Interviewer: The target is a DUF1876 domain-containing protein from Cellulomonas: MSHPWDVTVYLVETPDAARGPLTQAHAVLASADGTTLDGYGRARVPGETDDTTARHALAVAGALRDLARRLTLEAGERSGLEREELATAC

The starting antibody Fv, numbered sequentially along each chain, is: VH: EVQLLESGGGLEQPGGSLRLSCVVSGFTVNKASMNWVRQAPGKGLEWVAIIRLGGTSTYHADSVKGRFTISRDDSKNTLFLQMNNLRAEDTAVYYCTTLPVPTVFLEDGFWGQGTLVTVSS VL: DIVMTQSPLSLPVSPGEPASISCRSTQSLLHSDNNYVDWYLQKPGQSPQLLIYLADERASGVPDRFSGSGSGTYFTLKISRVEAEDFGVYYCVQSFQNPYTFGQGTKLEIK

Co-folded model of the target and the binder:
């Protein structure tokens, strides 16, 4: 049986007259066994052409990269923690 | 209006146990990663533990690992910190907080008022 | 663990003067154009309150006299003109990786 790992990415637009609109992305990983993790990304439009699709993609990509980074760190910590717990379970 | 209200602090002996609660209003507690941060009297801030949004994934600082357990009861919209085998160095004000920010559900980090835990013989 | 080092630890200023507080990390906090550093103010007898997140974004309701800057391993919080309500202890914190760690604090106090 497959065990799905779902990633949902939420976007929020925040207007900013001085610096241009900010797109924030929040990626949430959830698995069927209750494992969760999140990552954050953001993007602003440069002073050139306003391309909302590009801004959204950059924010989403940043959030997904951050999530992957945090997931990798979590996996290393769990491997060390699990071995340590087994060593001390006496 | 967002409020985080800690309770359950008090005086305990070394080796004893306490359970801290943080009642959340103004948002659903599983929509944010929730943290405990402590501050010993006259000292700086120290991060203690996190429970991730949406699930049961947790991480504890090495100084409390194996003794403290963060948890959440979504039906009561409440965050907990179970503190076992207390030591004098655990004496601090304990805050519940949503750091880090940002999240799409919350724009600012919120903090409770804190609850004092004193561990002395 | 990432160590966050603040400087100075005590900063006496008169109201109306500028203030600058720095924070260094033992490794880069930059990933995908985000610097995972937040700044908090803790006034006497109060809980910390967020000022700046992601190194340079002001939290809601924070006056524009507060600004954050920096990248990688060195970050600065600046107050363009210190007001009476700005005195207290300022903390930086990294959220780049577990465990999250705070700087030691900088006490902004009346000269």
């Amino acid at each position: 049986m497959s065990h799905p790992w779902d990633v949902t990415v939420y976007l929020v637009e925040t207007p900013d007259a001085a610096r241009g609109p900010l797109t924030q992305a929040h990626a949430v990983l959830a698995s069927a066994d209750g494992t969760t993790l999140d990552g954050y990304g953001r993007a602003r439009v440069p002073g050139e052409t306003d391309d909302t699709t590009a801004r959204h993609a950059l924010a989403v990509a940043g959030a997904l990269r951050d999530l992957a980074r945090r997931l990798t760190l979590e996996a290393g910590e769990r491997s060390g923690l699990e071995r340590e717990e087994l060593a001390t379970a006496c | 209006e967002v409020q985080l209200l800690e309770s359950g602090g008090g005086l305990e002996q070394p080796g004893g146990s306490l359970r801290l609660s943080c009642v959340v209003s103004g948002f659903t507690v599983n929509k944010a990663s929730m943290n405990w941060v402590r501050q010993a009297p006259g000292k700086g801030l120290e991060w203690v533990a996190i429970i991730r949004l949406g699930g049961t994934s947790t991480y504890h600082a090495d100084s409390v690992k194996g003794r403290f357990t963060i948890s959440r009861d979504d039906s009561k919209n409440t965050l907990f910190l179970q503190m076992n085998n207390l030591r004098a160095e655990d004496t601090a004000v304990y805050y519940c907080t949503t750091l880090p920010v940002p999240t799409v559900f919350l724009e600012d980090g919120f903090w409770g008022q804190g609850t004092l835990v004193t561990v002395s013989s | 663990d990432i160590v966050m080092t603040q400087s100075p630890l005590s900063l006496p200023v008169s109201p109306g003067e500028p203030a600058s507080i720095s924070c260094r990390s033992t490794q880069s906090l930059l990933h995908s154009d985000n610097n995972y550093v937040d700044w908090y103010l803790q006034k006497p007898g109060q809980s910390p309150q967020l000022l700046i997140y992601l190194a340079d974004e002001r939290a809601s309701g924070v006056p524009d006299r507060f600004s954050g800057s920096g990248s990688g391993t060195y970050f600065t919080l600046k107050i363009s003109r210190v007001e009476a309500e700005d005195f207290g202890v300022y903390y930086c914190v990294q959220s780049f990786q577990n465990p999250y760690t705070f700087g030691q604090g900088t006490k902004l106090e009346i000269k």

Designer: All the structures and binding outcomes here are computational estimates, and none has been measured.

Interviewer: What happens with light-chain Glu57→Phe/Gln97→Tyr?

Designer: Computed binding drops sharply. Glu57 forms salt bridges with target Arg19, Arg42 and Arg44, while Gln97 only grazes target Leu73. The mutant cannot be placed reliably on the target. Losing the negative charge beside those arginines is the likely cause, though the mutations are not tested separately.

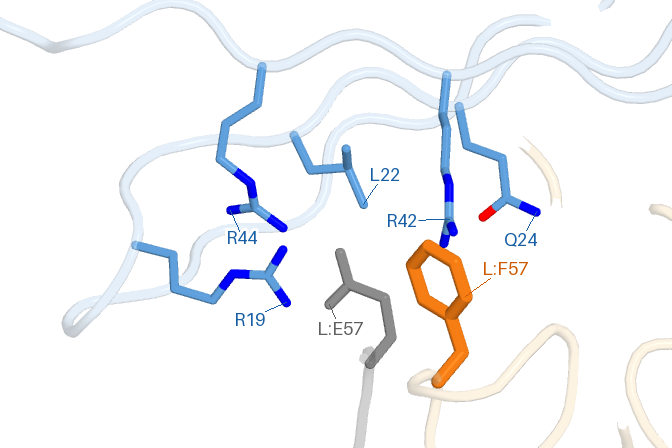
Light-chain Glu57→Phe, with the old side chain gray, the new one orange, and target Arg19, Leu22, Gln24, Arg42 and Arg44 blue. Throughout, dashed lines are the polar contacts of just the one model drawn; only those that persist from model to model count as bonds in the text.

Interviewer: And heavy-chain Arg52→Leu/light-chain Asn34→Ser?

Designer: That pair is predicted to be harmless. Arg52 rests against target Thr36 and Leu37 and pairs with Glu74, while Asn34 hydrogen-bonds to target Arg42. Both shorter replacements make only faint contact, which suggests these interactions are dispensable. The starting design remains the best so far.

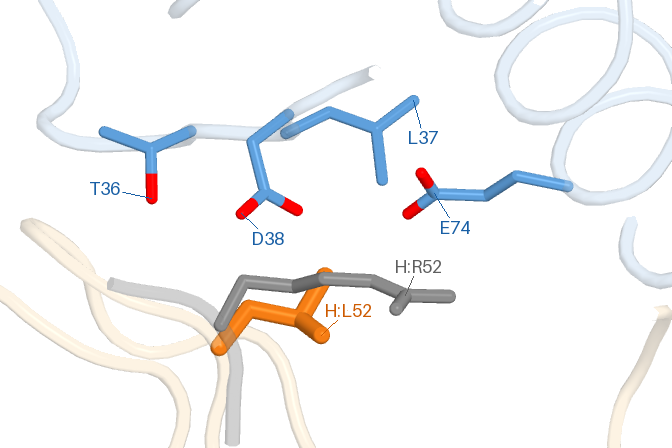
Heavy-chain Arg52→Leu beside target Thr36, Leu37, Asp38 and Glu74.

Interviewer: How about heavy-chain Ser33→Thr/light-chain Asp33→Gly?

Designer: Expected affinity hardly moves. Ser33 just reaches target Asp38, and threonine finds no lasting contact. Light-chain position 33 skims target Arg42 before and after. Some neighboring contacts rearrange, but both mutated positions appear peripheral.

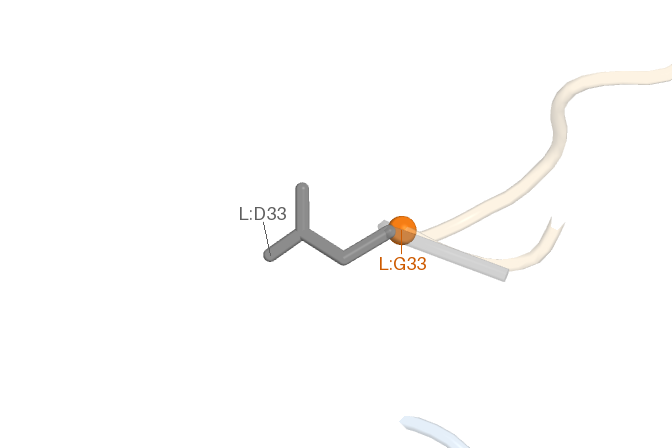
Light-chain Asp33→Gly, with no target residue near enough to draw.

Interviewer: What does light-chain Tyr36→Val/Phe96→Leu do?

Designer: It is predicted to be very harmful. Tyr36 hydrogen-bonds to target Asp66 and the backbone of Tyr40. Phe96 lies against target Arg69 and makes a backbone hydrogen bond with it. Valine lacks tyrosine's reach and hydroxyl, and leucine offers arginine no aromatic face. Either loss could matter, but there is no dependable model of the new complex.

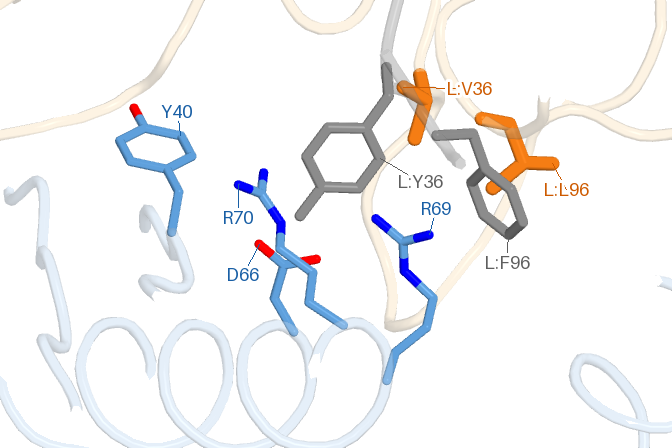
Light-chain Tyr36→Val/Phe96→Leu with target Tyr40, Asp66, Arg69 and Arg70.

Interviewer: And heavy-chain Tyr59→Lys/light-chain Gln97→Phe?

Designer: Computed binding goes down. Tyr59 leans on target Glu77, and lysine makes no stable contact despite its complementary charge. Phe97 also loses glutamine's slight touch on target Leu73. Nearby, light-chain His31 and Ser32 give up contacts with target Arg65 as light-chain Asp33 gains a salt bridge to it, so the cause is hard to assign.

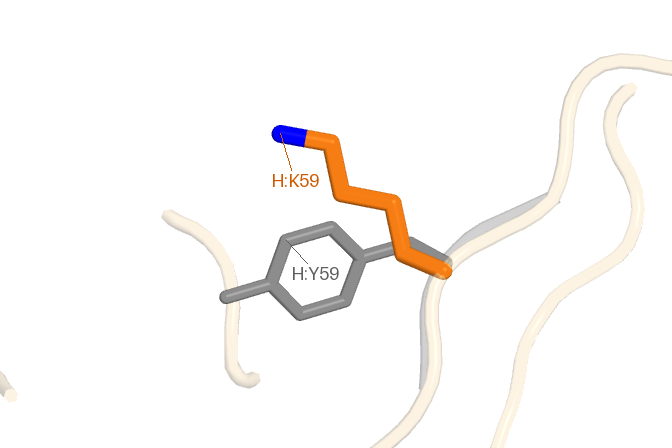
Heavy-chain Tyr59→Lys, with the old binder laid onto the new pose and no target residue close enough to draw.

Interviewer: What about heavy-chain Leu53→Thr/light-chain Tyr36→Lys?

Designer: This design is expected to reduce affinity. Leu53 sits against target Val28 and Asp38 and has a backbone hydrogen bond with Thr36, whereas threonine only brushes that strand region. Lys36 trades tyrosine's hydrogen bonds for a salt bridge with target Asp66, but comes close to target Arg70. Repulsion and lost packing may outweigh the new attraction.

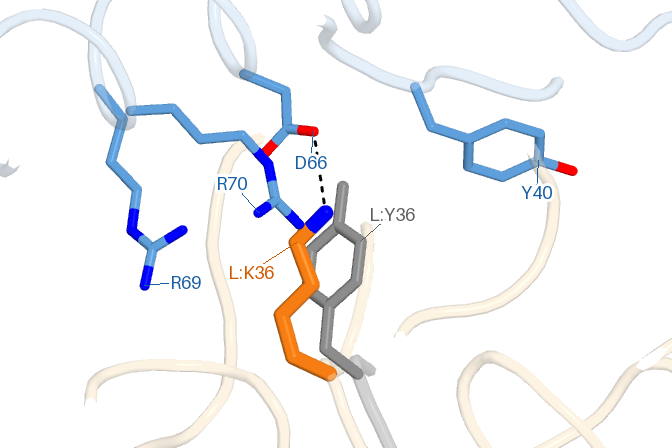
Light-chain Tyr36→Lys among target Tyr40, Asp66, Arg69 and Arg70.

Interviewer: How does heavy-chain Gly54→Asp/light-chain Glu57→Pro fare?

Designer: Predicted binding falls steeply, and the model settles on no trustworthy arrangement. Gly54 has little contact to lose, only a touch on target Thr36. Replacing Glu57 again deprives the target's arginine cluster of a partner, and proline may also distort the loop. The new aspartate could share the blame.

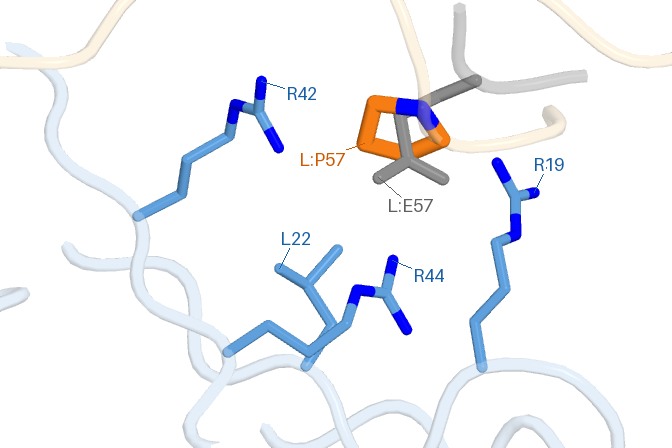
Light-chain Glu57→Pro near target Arg19, Leu22, Arg42 and Arg44.

Interviewer: And heavy-chain Tyr59→Phe alone?

Designer: It is predicted to be harmless. Without the hydroxyl, the ring's contact with target Glu77 thins, while light-chain Asn34 gains a hydrogen bond to the backbone of target Tyr40. The starting design seems able to spare that hydroxyl.

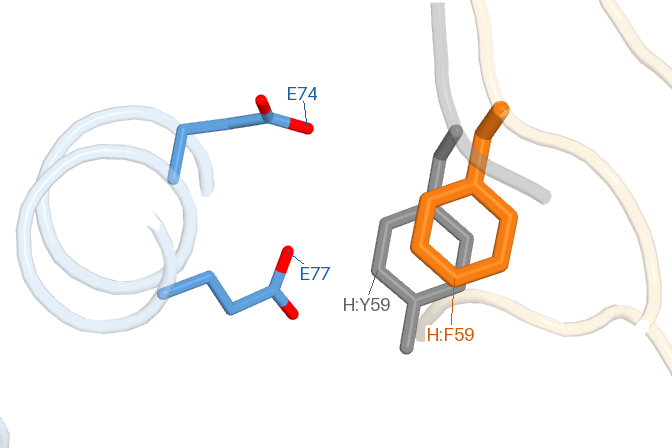
Heavy-chain Tyr59→Phe beside target Glu74 and Glu77.

Interviewer: How does heavy-chain Val104→Pro/light-chain Phe96→Leu compare with the starting design?

Designer: It is predicted to be harmful. Proline keeps valine's contacts with target Tyr10 and Val12 but loses His26. Leu96 has no lasting hold on the target, giving up both the packing and the backbone hydrogen bond at target Arg69. That loss is a plausible cause, though this pair cannot isolate it.

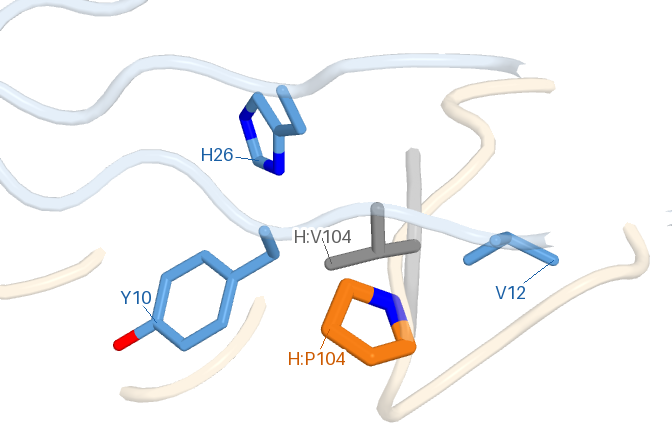
Heavy-chain Val104→Pro beside target Tyr10, Val12 and His26.

Interviewer: What comes of heavy-chain Thr103→Ser?

Designer: Computed binding stays level. In the heavy chain's third binding loop, threonine nestles against target His26, and serine hydrogen-bonds to it instead. Heavy-chain Val101 also settles against target Tyr40. These gains may offset the missing methyl group.

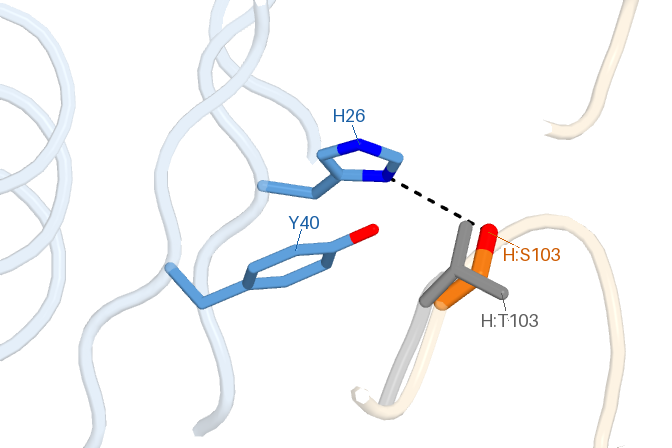
Heavy-chain Thr103→Ser with target His26 and Tyr40.

Interviewer: And heavy-chain Arg52→Lys?

Designer: No real change in affinity is expected. Lysine keeps the charge but loses the salt bridge to target Glu74 and only skims Thr36, Leu37 and Asp38. As with leucine here, the bridge looks unnecessary. The best design so far is still the starting one.

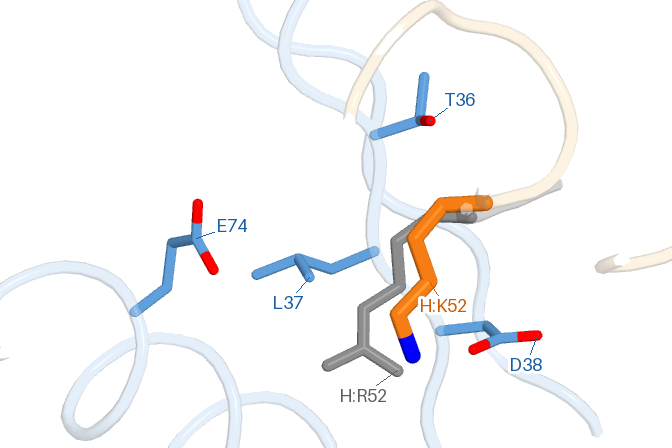
Heavy-chain Arg52→Lys with target Thr36, Leu37, Asp38 and Glu74.

Interviewer: What about heavy-chain Gly54→Leu?

Designer: It is predicted to be helpful, and gives the best design so far. Leucine keeps the light touch on target Thr36 and reaches Val28, perhaps covering a little hydrophobic surface. Light-chain Ser32 now rests on target Arg65, and light-chain Phe96 gains a backbone hydrogen bond with target Arg70. The neutral heavy-chain Arg52→Lys brings those same light-chain gains, so the contacts explain this only partly. Leu54 is carried forward.

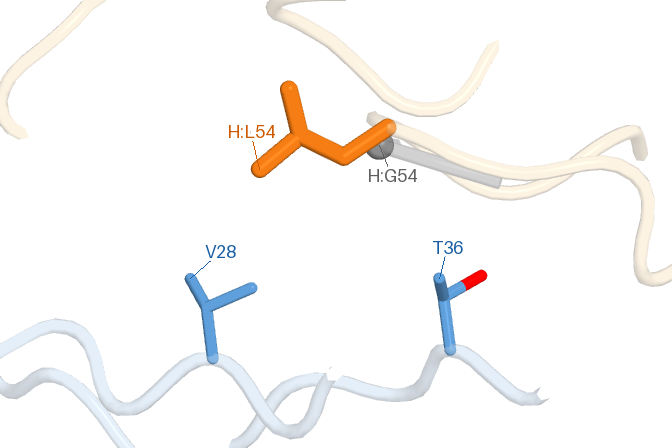
Heavy-chain Gly54→Leu near target Val28 and Thr36.

Interviewer: On that design, what does heavy-chain Val104→Pro/light-chain Gln97→Glu do?

Designer: Computed binding is about the same. Valine contacts target Tyr10, Leu11 and Val12, whereas proline contacts Tyr10 and His26. Glu97 replaces faint contacts with a salt bridge to target Arg83. Proline may be tolerated, or the bridge may offset its cost. Neither is kept.

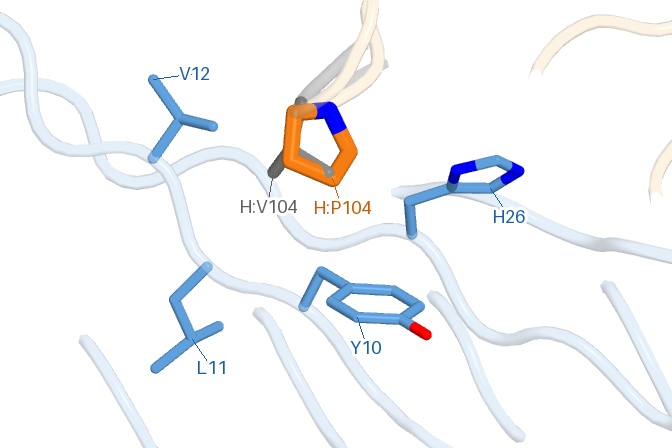
Heavy-chain Val104→Pro with target Tyr10, Leu11, Val12 and His26.

Interviewer: And heavy-chain Pro102→Leu?

Designer: It is predicted to be neutral. Leucine stays against target Tyr40 and adds a backbone hydrogen bond with His26. Heavy-chain Tyr59 and Phe105, however, let go of target Glu77 and His26 respectively, which may cancel the gain. Proline stays.

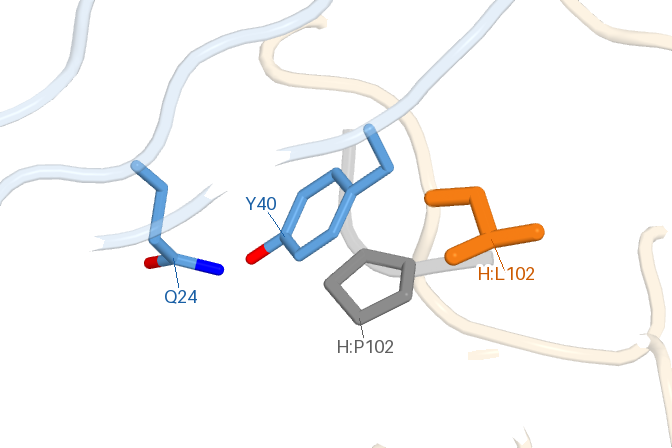
Heavy-chain Pro102→Leu beside target Gln24 and Tyr40.

Interviewer: How about heavy-chain Phe105→Trp/light-chain His31→Asn?

Designer: This is expected to enhance affinity greatly, and becomes the best design so far. Tryptophan meets the same target residues, Tyr10 and His26, with a broader ring. Asn31 keeps histidine's contact with target Arg69 but leaves Arg65. Light-chain Asp33, Asn34 and Tyr36 gain contacts with target Arg42, Gly41 and Tyr40 respectively. More aromatic surface, a better seated light-chain loop, or both could be responsible.

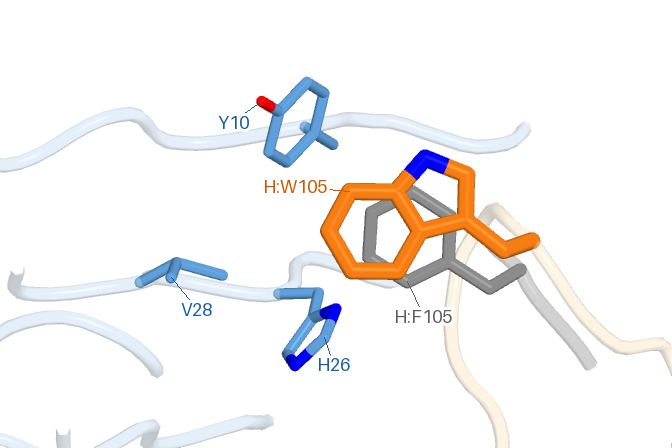
Heavy-chain Phe105→Trp with target Tyr10, His26 and Val28.

Interviewer: What does heavy-chain Tyr59→Phe do in this design?

Designer: Computed binding goes down sharply. The ring's contact shifts from target Glu77 to Glu74, and target Tyr40 loses its packing with heavy-chain Val101 and its hydrogen bond with light-chain Ser95. These changes do not fully explain so large a drop. Since the same mutation is neutral in the starting design, its effect appears to depend on the rest of the binder.

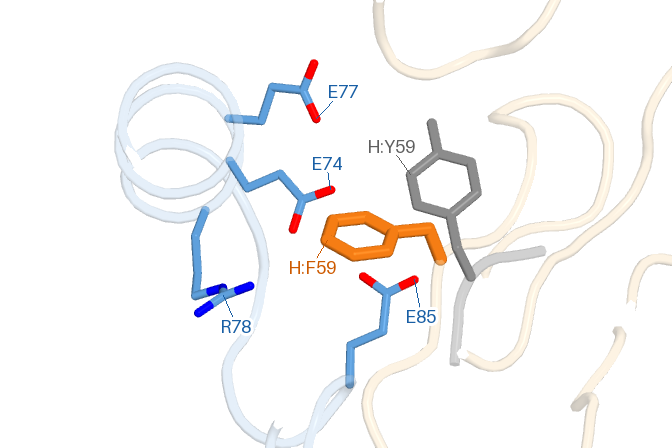
Heavy-chain Tyr59→Phe near target Glu74, Glu77, Arg78 and Glu85.

Interviewer: Which design is best overall?

Designer: The one with heavy-chain Gly54→Leu/Phe105→Trp and light-chain His31→Asn, which is predicted to bind far better than the start: VH: EVQLLESGGGLEQPGGSLRLSCVVSGFTVNKASMNWVRQAPGKGLEWVAIIRLLGTSTYHADSVKGRFTISRDDSKNTLFLQMNNLRAEDTAVYYCTTLPVPTVWLEDGFWGQGTLVTVSS VL: DIVMTQSPLSLPVSPGEPASISCRSTQSLLNSDNNYVDWYLQKPGQSPQLLIYLADERASGVPDRFSGSGSGTYFTLKISRVEAEDFGVYYCVQSFQNPYTFGQGTKLEIK

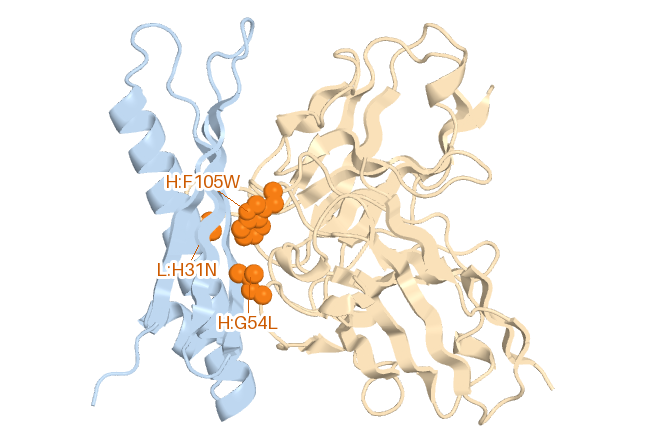
The final complex, with the target pale blue, the binder pale orange and side chains that differ from the start as orange spheres.

Interviewer: What does this target want from a binder?

Designer: On the light chain, the predictions favor acidic Asp56 and Glu57 facing the target's cluster of Arg19, Arg42 and Arg44. They also favor aromatic Tyr36 between target Tyr40 and Asp66, and Phe96 against target Arg69.

On the heavy chain, they favor hydrophobic cover for the target's strands: Leu53 and Leu54 near target Val28, and Trp105 on target Tyr10 and His26, the last supported only together with light-chain Asn31. Tyr59 is best kept beside target Glu77. Heavy-chain positions 52, 102 and 103 accept the substitutions tried.

The predictions argue against removing light-chain Glu57, shrinking the light-chain aromatics or placing a positive charge near target Arg70, although each warning comes from paired mutations. They also caution against assuming that a mutation harmless in one design stays harmless in another.